# A nanobody against a gamma-butyrobetaine hydroxylase-like domain

The target is a bacterial protein containing a gamma-butyrobetaine hydroxylase-like N-terminal domain, and the sequence here may be only one domain of it. Its binding site consists mainly of beta strands, with adjoining loop residues and a tryptophan from a helix.

Target sequence: MSFWDRIKPTERPLSATEAETSADGLHLRLLWEDGLKTDTSAQHLRQQCPCAGCVDEWTNKRTLDASQVPASLRITQVQPVGNYALSFVFSDGHSTGIYPWKLLRELTQPRG

Starting nanobody: EVQLVESGGGLVQAGGSLRLSCVASGITVSESNLAWYRQPPGNERDWVATIGPYIILRADSVKGRFTVSRDNAKNTLYLQMNSLEPEDTATYYCWDEGNNIWGQGTLVTVSS

Here is the predicted structure of the unmutated complex.
Amino acid sequence: MSFWDRIKPTERPLSATEAETSADGLHLRLLWEDGLKTDTSAQHLRQQCPCAGCVDEWTNKRTLDASQVPASLRITQVQPVGNYALSFVFSDGHSTGIYPWKLLRELTQPRG
Amino acid sequence: EVQLVESGGGLVQAGGSLRLSCVASGITVSESNLAWYRQPPGNERDWVATIGPYIILRADSVKGRFTVSRDNAKNTLYLQMNSLEPEDTATYYCWDEGNNIWGQGTLVTVSS
Repeated sequence: MSFWDRIKPTERPLSATEAETSADGLHLRLLWEDGLKTDTSAQHLRQQCPCAGCVDEWTNKRTLDASQVPASLRITQVQPVGNYALSFVFSDGHSTGIYPWKLLRELTQPRG
Repeated sequence: EVQLVESGGGLVQAGGSLRLSCVASGITVSESNLAWYRQPPGNERDWVATIGPYIILRADSVKGRFTVSRDNAKNTLYLQMNSLEPEDTATYYCWDEGNNIWGQGTLVTVSS
């Protein structure tokens, strides 16, 4: 197996085809192209925001104190980012996170 | 030049339905991220739904009563509004995210 076989262009990642915020804005619901339905709280999404203001890119440590994110935090807008990600506007004004499909899938799957 | 022209608004009694249209020129609807917003009298614009090439996103504040769709052959975006309530009274706008272009809006008035 050659080096190039290990660095193949990947097929496009599994993506969502529908996204909906709950009526109170506290949850994000996704329908994935494989039929999976997932639900993630706005609080969890905000706590796991991957942007440079929430994760130090040099140390890869989370700079955001998760306990400071209230359970009442809402999603006020969802936007696609190209064809590879979603971004959110939260009720605290934070909007700088870009959540690729792989991250969204990992954050929303119950597991351990 | 990108233009978006909304139509289909009007006066309707509570419980009724309307379908709004947004005819686009200068862009290809099937390849664009397009959204519906609404502005109630005296209030800010609120996001309603976005449709992109591969995903639909919606605020569930309208509790599944509104459906966004498109007709690629007519280059037209639709908002189907069912079970209308007086709180749905607003000017409805379509928006092209890629060019940051708004339509002129179409007024929906829901009487009790």

Numbering runs sequentially along each chain rather than following an antibody scheme. All structures and effects on binding here are computed predictions, and none is measured.

In the starting model, binder CDR2 runs alongside a target strand: Ile56, Arg58 and the framework residue Asp60 form backbone hydrogen bonds with target Thr17, Ala19 and Thr21. Binder Tyr37 and Trp47 meet a second stretch, at target Gln77 and Val78. Each step alters the parent sequence, meaning the best design so far, and is compared with it.

## CDR2 and the target's strands

Q: What happens when L57E in CDR2 is paired with E97D in CDR3?

A: Computed binding goes down sharply, and the pair is dropped. Binder Leu57 rests against target Ala19, Val78, Gln79 and Pro80, while Glu97 only grazes the last two. The variant cannot be placed reliably. Putting a charge on that mostly apolar patch is a plausible cause, though the substitutions are not separated here.

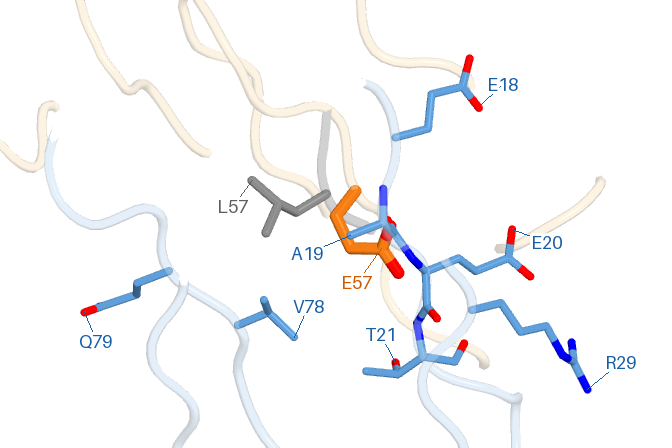
L57E laid onto the earlier design's pose near target Ala19, Val78 and Gln79, with the old side chain gray, the new one orange and target residues blue. The close-ups each come from a single predicted structure, whose polar contacts are dashed; some don't hold up in repeat predictions, and the text doesn't count them.

Q: What does Y54K do in CDR2?

A: The variant is predicted to bind more tightly and becomes the parent sequence. Binder Tyr54 lies against target Asn83, whereas Lys54 only brushes Ala16 and Thr17. Elsewhere, binder Thr50 gains contact with target Pro80. The lysine does little directly, so the benefit may come from a small resettling of the loop.

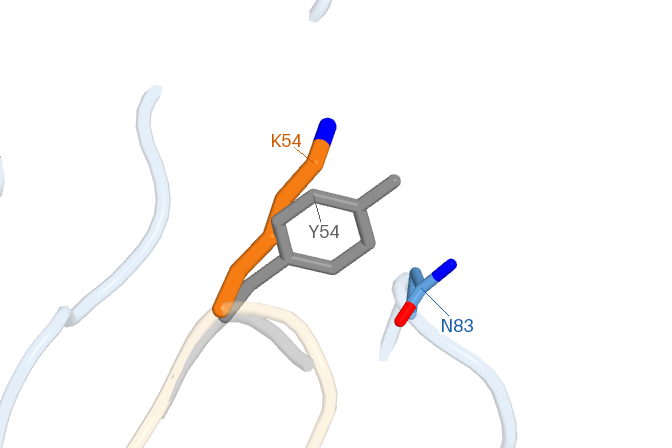
Y54K with target Asn83.

Q: How does R58Y fare in CDR2?

A: It is far inferior by the score and is set aside. Binder Arg58 forms salt bridges with target Glu18 and Glu20, while its backbone pairs with Ala19 and Thr21. With tyrosine, no dependable complex emerges. Tyrosine has the same backbone groups, so the lost positive charge is the likelier explanation.

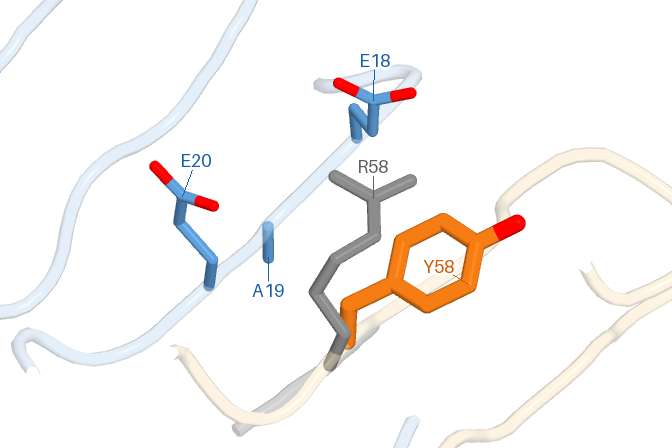
R58Y beside target Glu18, Ala19 and Glu20.

Q: What follows from T50S, which removes a methyl group in CDR2?

A: Computed binding is essentially unchanged, and Thr50 stays. Serine trades threonine's packing on target Pro80 for hydrogen bonds to Gln79 and the Val78 backbone. Binder Asn33 also gains hydrogen bonds to the backbone of target Pro80 and Gly82, and binder Leu57 reaches target Leu86. Extra contacts need not improve a prediction.

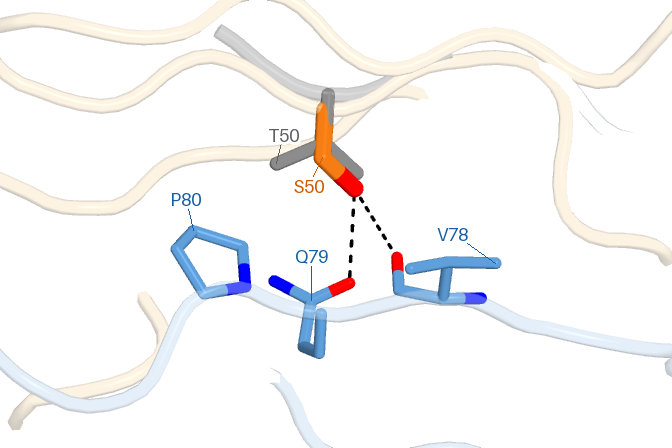
T50S near target Val78, Gln79 and Pro80.

Q: What is the effect of exchanging isomers with I55L in CDR2?

A: The design is predicted to bind more weakly, so isoleucine is retained. Both side chains touch target Ala16, Thr17, Glu18 and Trp101, but binder Arg58 loses its packing against target Glu20. Isoleucine branches closer to the backbone and suits beta strands, which may help hold this segment in position.

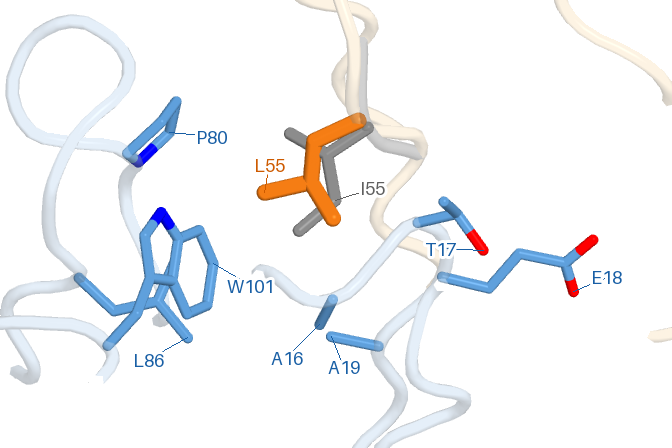
I55L among target Ala16, Thr17, Glu18 and Trp101.

Q: What about L57N on its own?

A: Computed binding goes down steeply, and the substitution is discarded. Binder Leu57 covers target Ala19, Val78 and Pro80, but the asparagine variant has no well-defined position. Asparagine is similar in size, which suggests that its polar amide is a poor match for this hydrophobic surface.

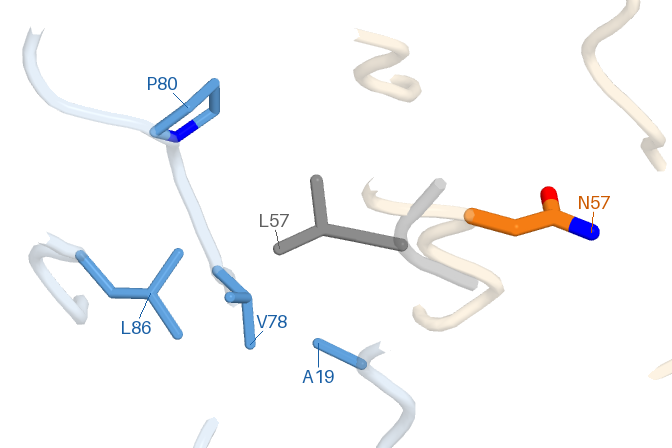
L57N with target Ala19, Val78, Pro80 and Leu86.

Q: How do T50L and I56V behave together in CDR2?

A: They are much inferior by the score, and neither is kept. Binder Thr50 touches target Pro80, and the Ile56 backbone bonds to target Thr17 and Ala19. The variant's placement is uncertain. Valine can make the same backbone bonds, so crowding by Leu50 is possible, but either substitution could be responsible.

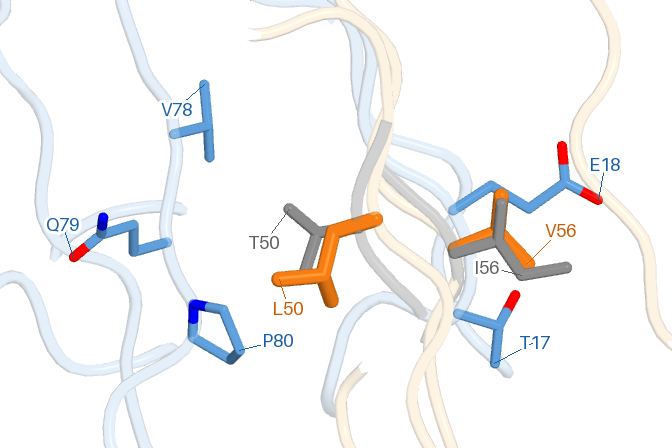
T50L and I56V near target Thr17, Glu18, Val78 and Pro80.

## Around the target's Glu18 and Glu20

Q: What happens when R58Y is accompanied by its neighbor A59S?

A: The variant is predicted to bind far more weakly and is not adopted. Binder Ala59 has only marginal contact with target Thr21, whereas Arg58 engages Glu18 and Glu20. No reliable pose is found, just as with R58Y alone, so little can be learned about the serine.

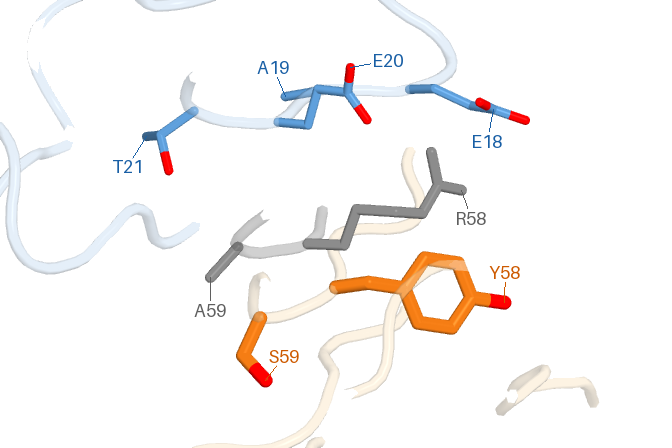
R58Y and A59S along target Glu18, Ala19, Glu20 and Thr21.

Q: What comes of combining R58L with E97Y?

A: Computed binding goes down by a wide margin, leaving the parent sequence in place. Leucine cannot reproduce binder Arg58's salt bridges, and tyrosine adds bulk where Glu97 skims target Gln79 and Pro80. The complex is poorly defined. Losing arginine could suffice, and Tyr97's own effect is unknown.

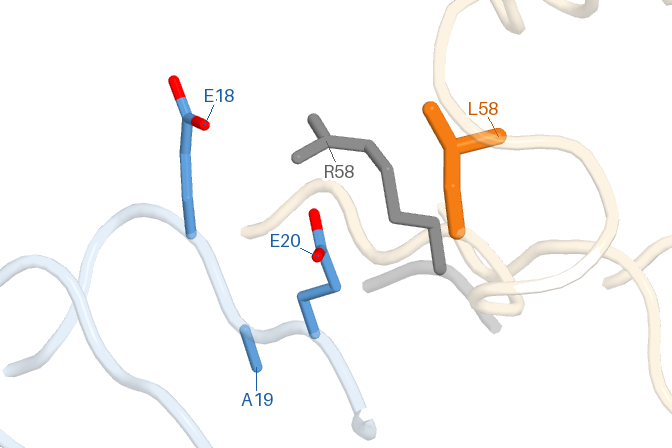
R58L laid onto the earlier design's pose, with target Glu18, Ala19 and Glu20.

Q: And N33Q in CDR1 together with R58N?

A: This pair is far inferior by the score and is dropped. Glutamine lengthens the binder side chain that meets target Pro80, while Asn58 is short and neutral. The prediction settles on no trustworthy arrangement. Polarity alone may not replace arginine's charge and reach, although Gln33 could contribute to the loss.

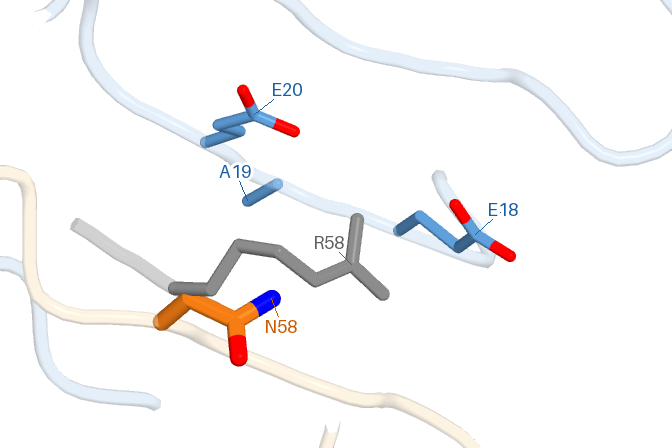
R58N facing target Glu18, Ala19 and Glu20.

## The hydrophobic patch and the CDR2 turn

Q: What do I55L and L57F do in combination?

A: Computed binding goes down heavily, and neither is carried forward. Binder Ile55 and Leu57 normally cover the surface from target Trp101 to Val78, but this variant cannot be positioned with confidence. I55L alone costs less, suggesting that the phenylalanine ring adds a problem of size or shape.

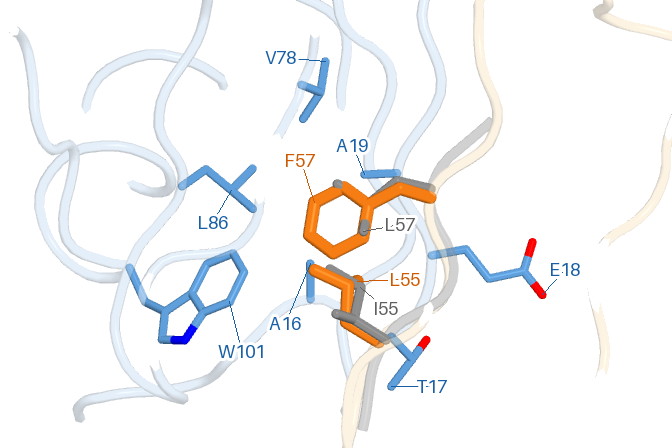
I55L and L57F near target Ala16, Ala19, Val78 and Trp101.

Q: How does the CDR2 turn respond to P53G?

A: The design is predicted to bind much more weakly, so proline stays. Binder Pro53 scarcely reaches target Asn83, yet the glycine variant has no reliable pose. The contacts do not explain this. Proline restricts the backbone and glycine frees it, so the loop may lose a useful shape.

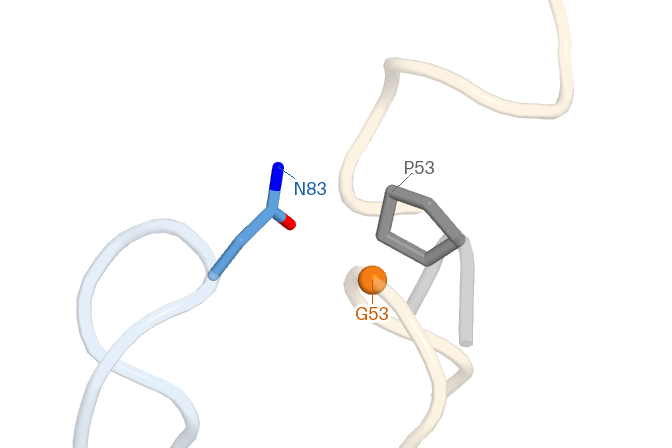
P53G with target Asn83.

Q: What does a positive charge do through L57R?

A: The variant is greatly inferior by the score and is left behind. The nanobody adopts a different pose, in which Arg57 lies against target Glu18 and forms a salt bridge with it. Leucine's contacts with Ala19, Val78 and Pro80 are gone, and the new charge pair apparently cannot compensate.

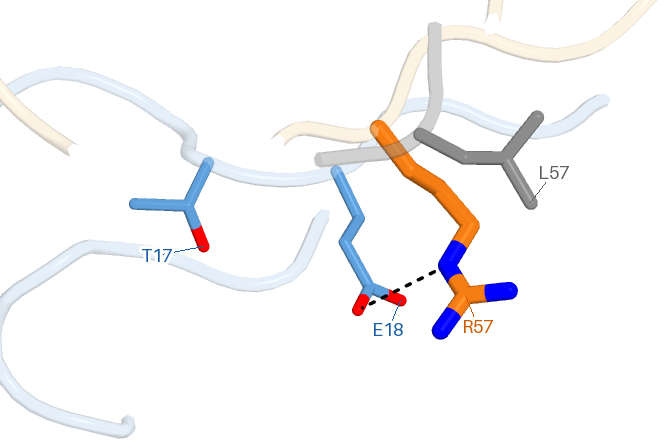
L57R near target Thr17 and Glu18, with the old binder laid onto the new pose.

Q: How about L57Y?

A: Computed binding goes down a long way, and leucine is retained. With tyrosine replacing the binder's contact to target Ala19, Val78 and Pro80, no convincing complex forms in the model. Taken with the other substitutions here, this suggests that the patch needs both apolar character and a compact shape.

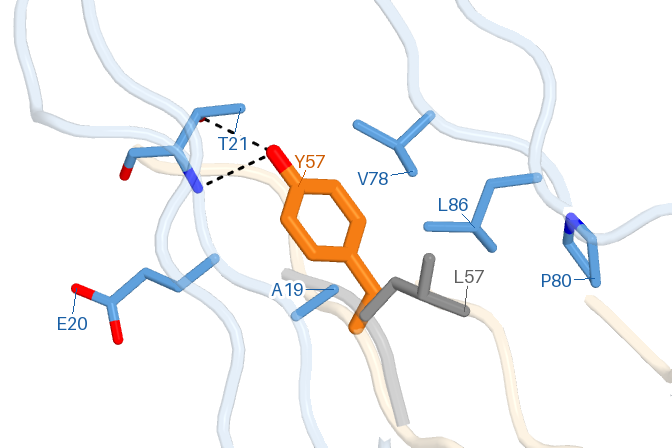
L57Y among target Ala19, Val78, Pro80 and Leu86.

## CDR1, CDR3 and the flanks of the CDR2 strand

Q: What happens when E97R reverses a charge in CDR3?

A: Computed binding goes up, making this the parent sequence. Binder Glu97 only grazes target Gln79 and Pro80, whereas Arg97 lies against Gln79. No salt bridge appears, so the gain may reflect the longer side chain's reach or the removal of a negative charge.

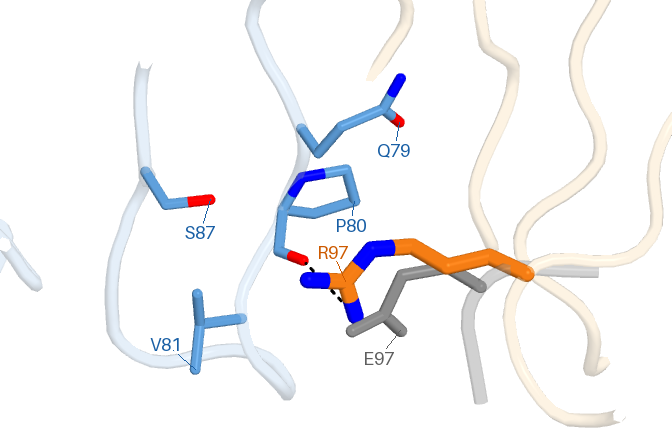
E97R near target Gln79, Pro80, Val81 and Ser87.

Q: What is the result of K54G with I56V in CDR2?

A: The variant is predicted to bind far more weakly and is discarded. Binder Lys54 only skirts target Ala16, Thr17 and Asn83, while Ile56 pairs with the target backbone. The new complex is too uncertain to interpret. Glycine may loosen the turn, but valine's share cannot be separated.

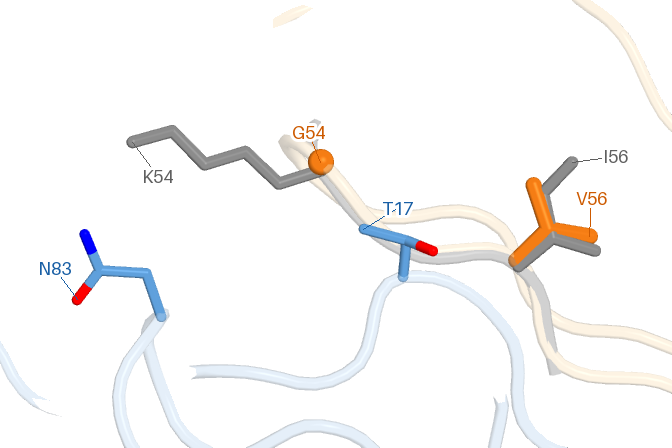
K54G and I56V with target Thr17 and Asn83.

Q: How does N33R in CDR1 fare alongside R97L in CDR3?

A: The pair is far inferior by the score, and neither is kept. Binder Arg33 maintains asparagine's packing on target Pro80 and adds a hydrogen bond to its backbone. Leu97, like the arginine it replaces, touches target Gln79. These contacts leave the loss unexplained.

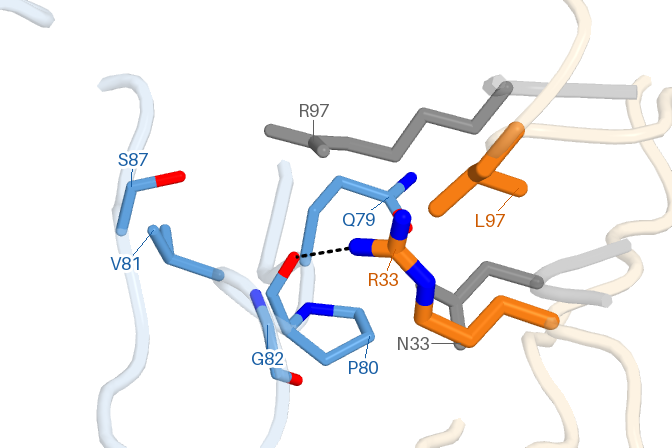
N33R and R97L near target Gln79, Pro80, Val81 and Gly82.

Q: What about N33D and R97Q at the same positions?

A: This design is predicted to bind more tightly and becomes the parent sequence. Binder Asp33 still rests on target Pro80. Gln97 keeps contact with target Gln79 and adds a hydrogen bond to the Pro80 backbone, while binder Tyr37 and Thr50 lose hydrogen bonds to Gln79. The new bond may help, but neither substitution can be credited alone.

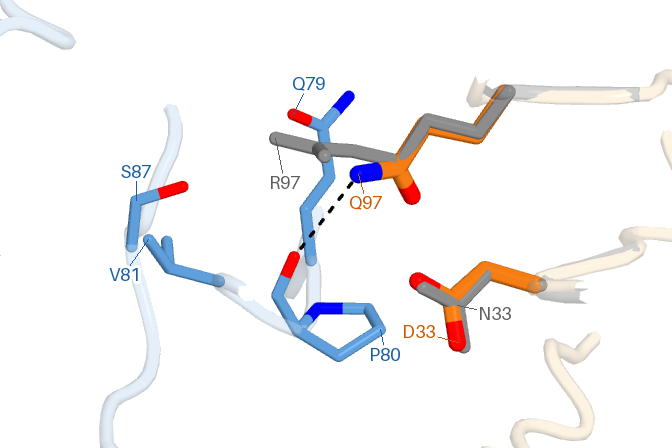
N33D and R97Q near target Gln79, Pro80, Val81 and Ser87.

Q: What happens with I55R and R58Q in CDR2?

A: Computed binding goes down sharply, so the parent sequence stands. Arginine brings charge to the binder position that meets target Ala16, Thr17, Glu18 and Trp101, while glutamine removes the charge facing Glu18 and Glu20. No dependable pose results, and both changes plausibly hurt.

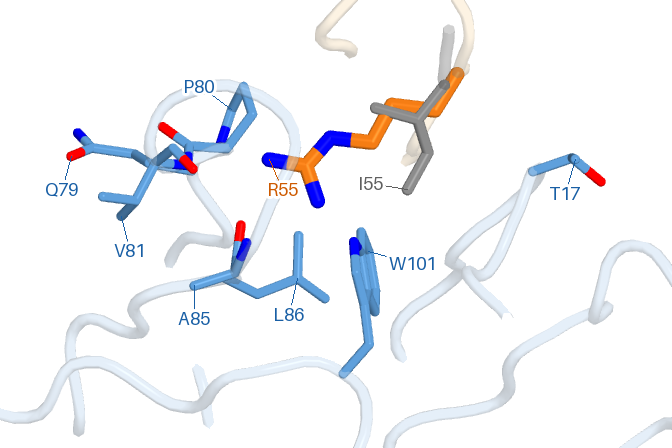
I55R laid onto the earlier design's pose, near target Thr17, Pro80, Leu86 and Trp101.

## What this target wants from a binder

The best design carries N33D, Y54K and E97Q relative to the start. It is far superior to the starting nanobody by the score, and its interface is predicted with confidence.

Final nanobody: EVQLVESGGGLVQAGGSLRLSCVASGITVSESDLAWYRQPPGNERDWVATIGPKIILRADSVKGRFTVSRDNAKNTLYLQMNSLEPEDTATYYCWDQGNNIWGQGTLVTVSS

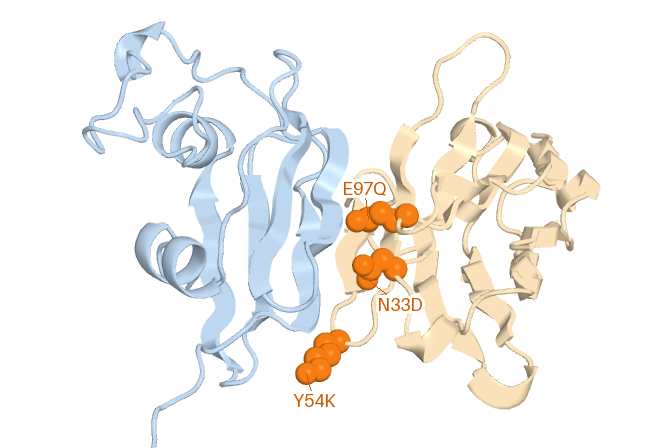
The whole final complex, with the target pale blue, the binder pale orange and side chains that differ from the start as orange spheres.

The predictions favor a CDR2 strand whose backbone pairs with target Thr17, Ala19 and Thr21. Its side chains need to match the surface: isoleucine at binder position 55 against target Trp101, a compact apolar leucine at 57 on Ala19, Val78 and Pro80, and a long, positive arginine at 58 for Glu18 and Glu20. Binder Tyr37 and Trp47 at target Gln77, and binder Asp60 with its salt bridge to target Arg29, also contribute contacts, though no step tests them.

The computed gains come at the edges. Lysine is preferred to tyrosine at binder position 54, and a small hydroxyl side chain suits 50. Near target Gln79 and Pro80, arginine improves on glutamate at binder position 97, and the combination of Asp33 and Gln97 does better still.

The predictions argue against polar, charged or aromatic replacements for binder Leu57, against giving up Arg58, and against glycine in place of Pro53. New hydrogen bonds or salt bridges are not enough in themselves, since several variants gain them with no predicted benefit.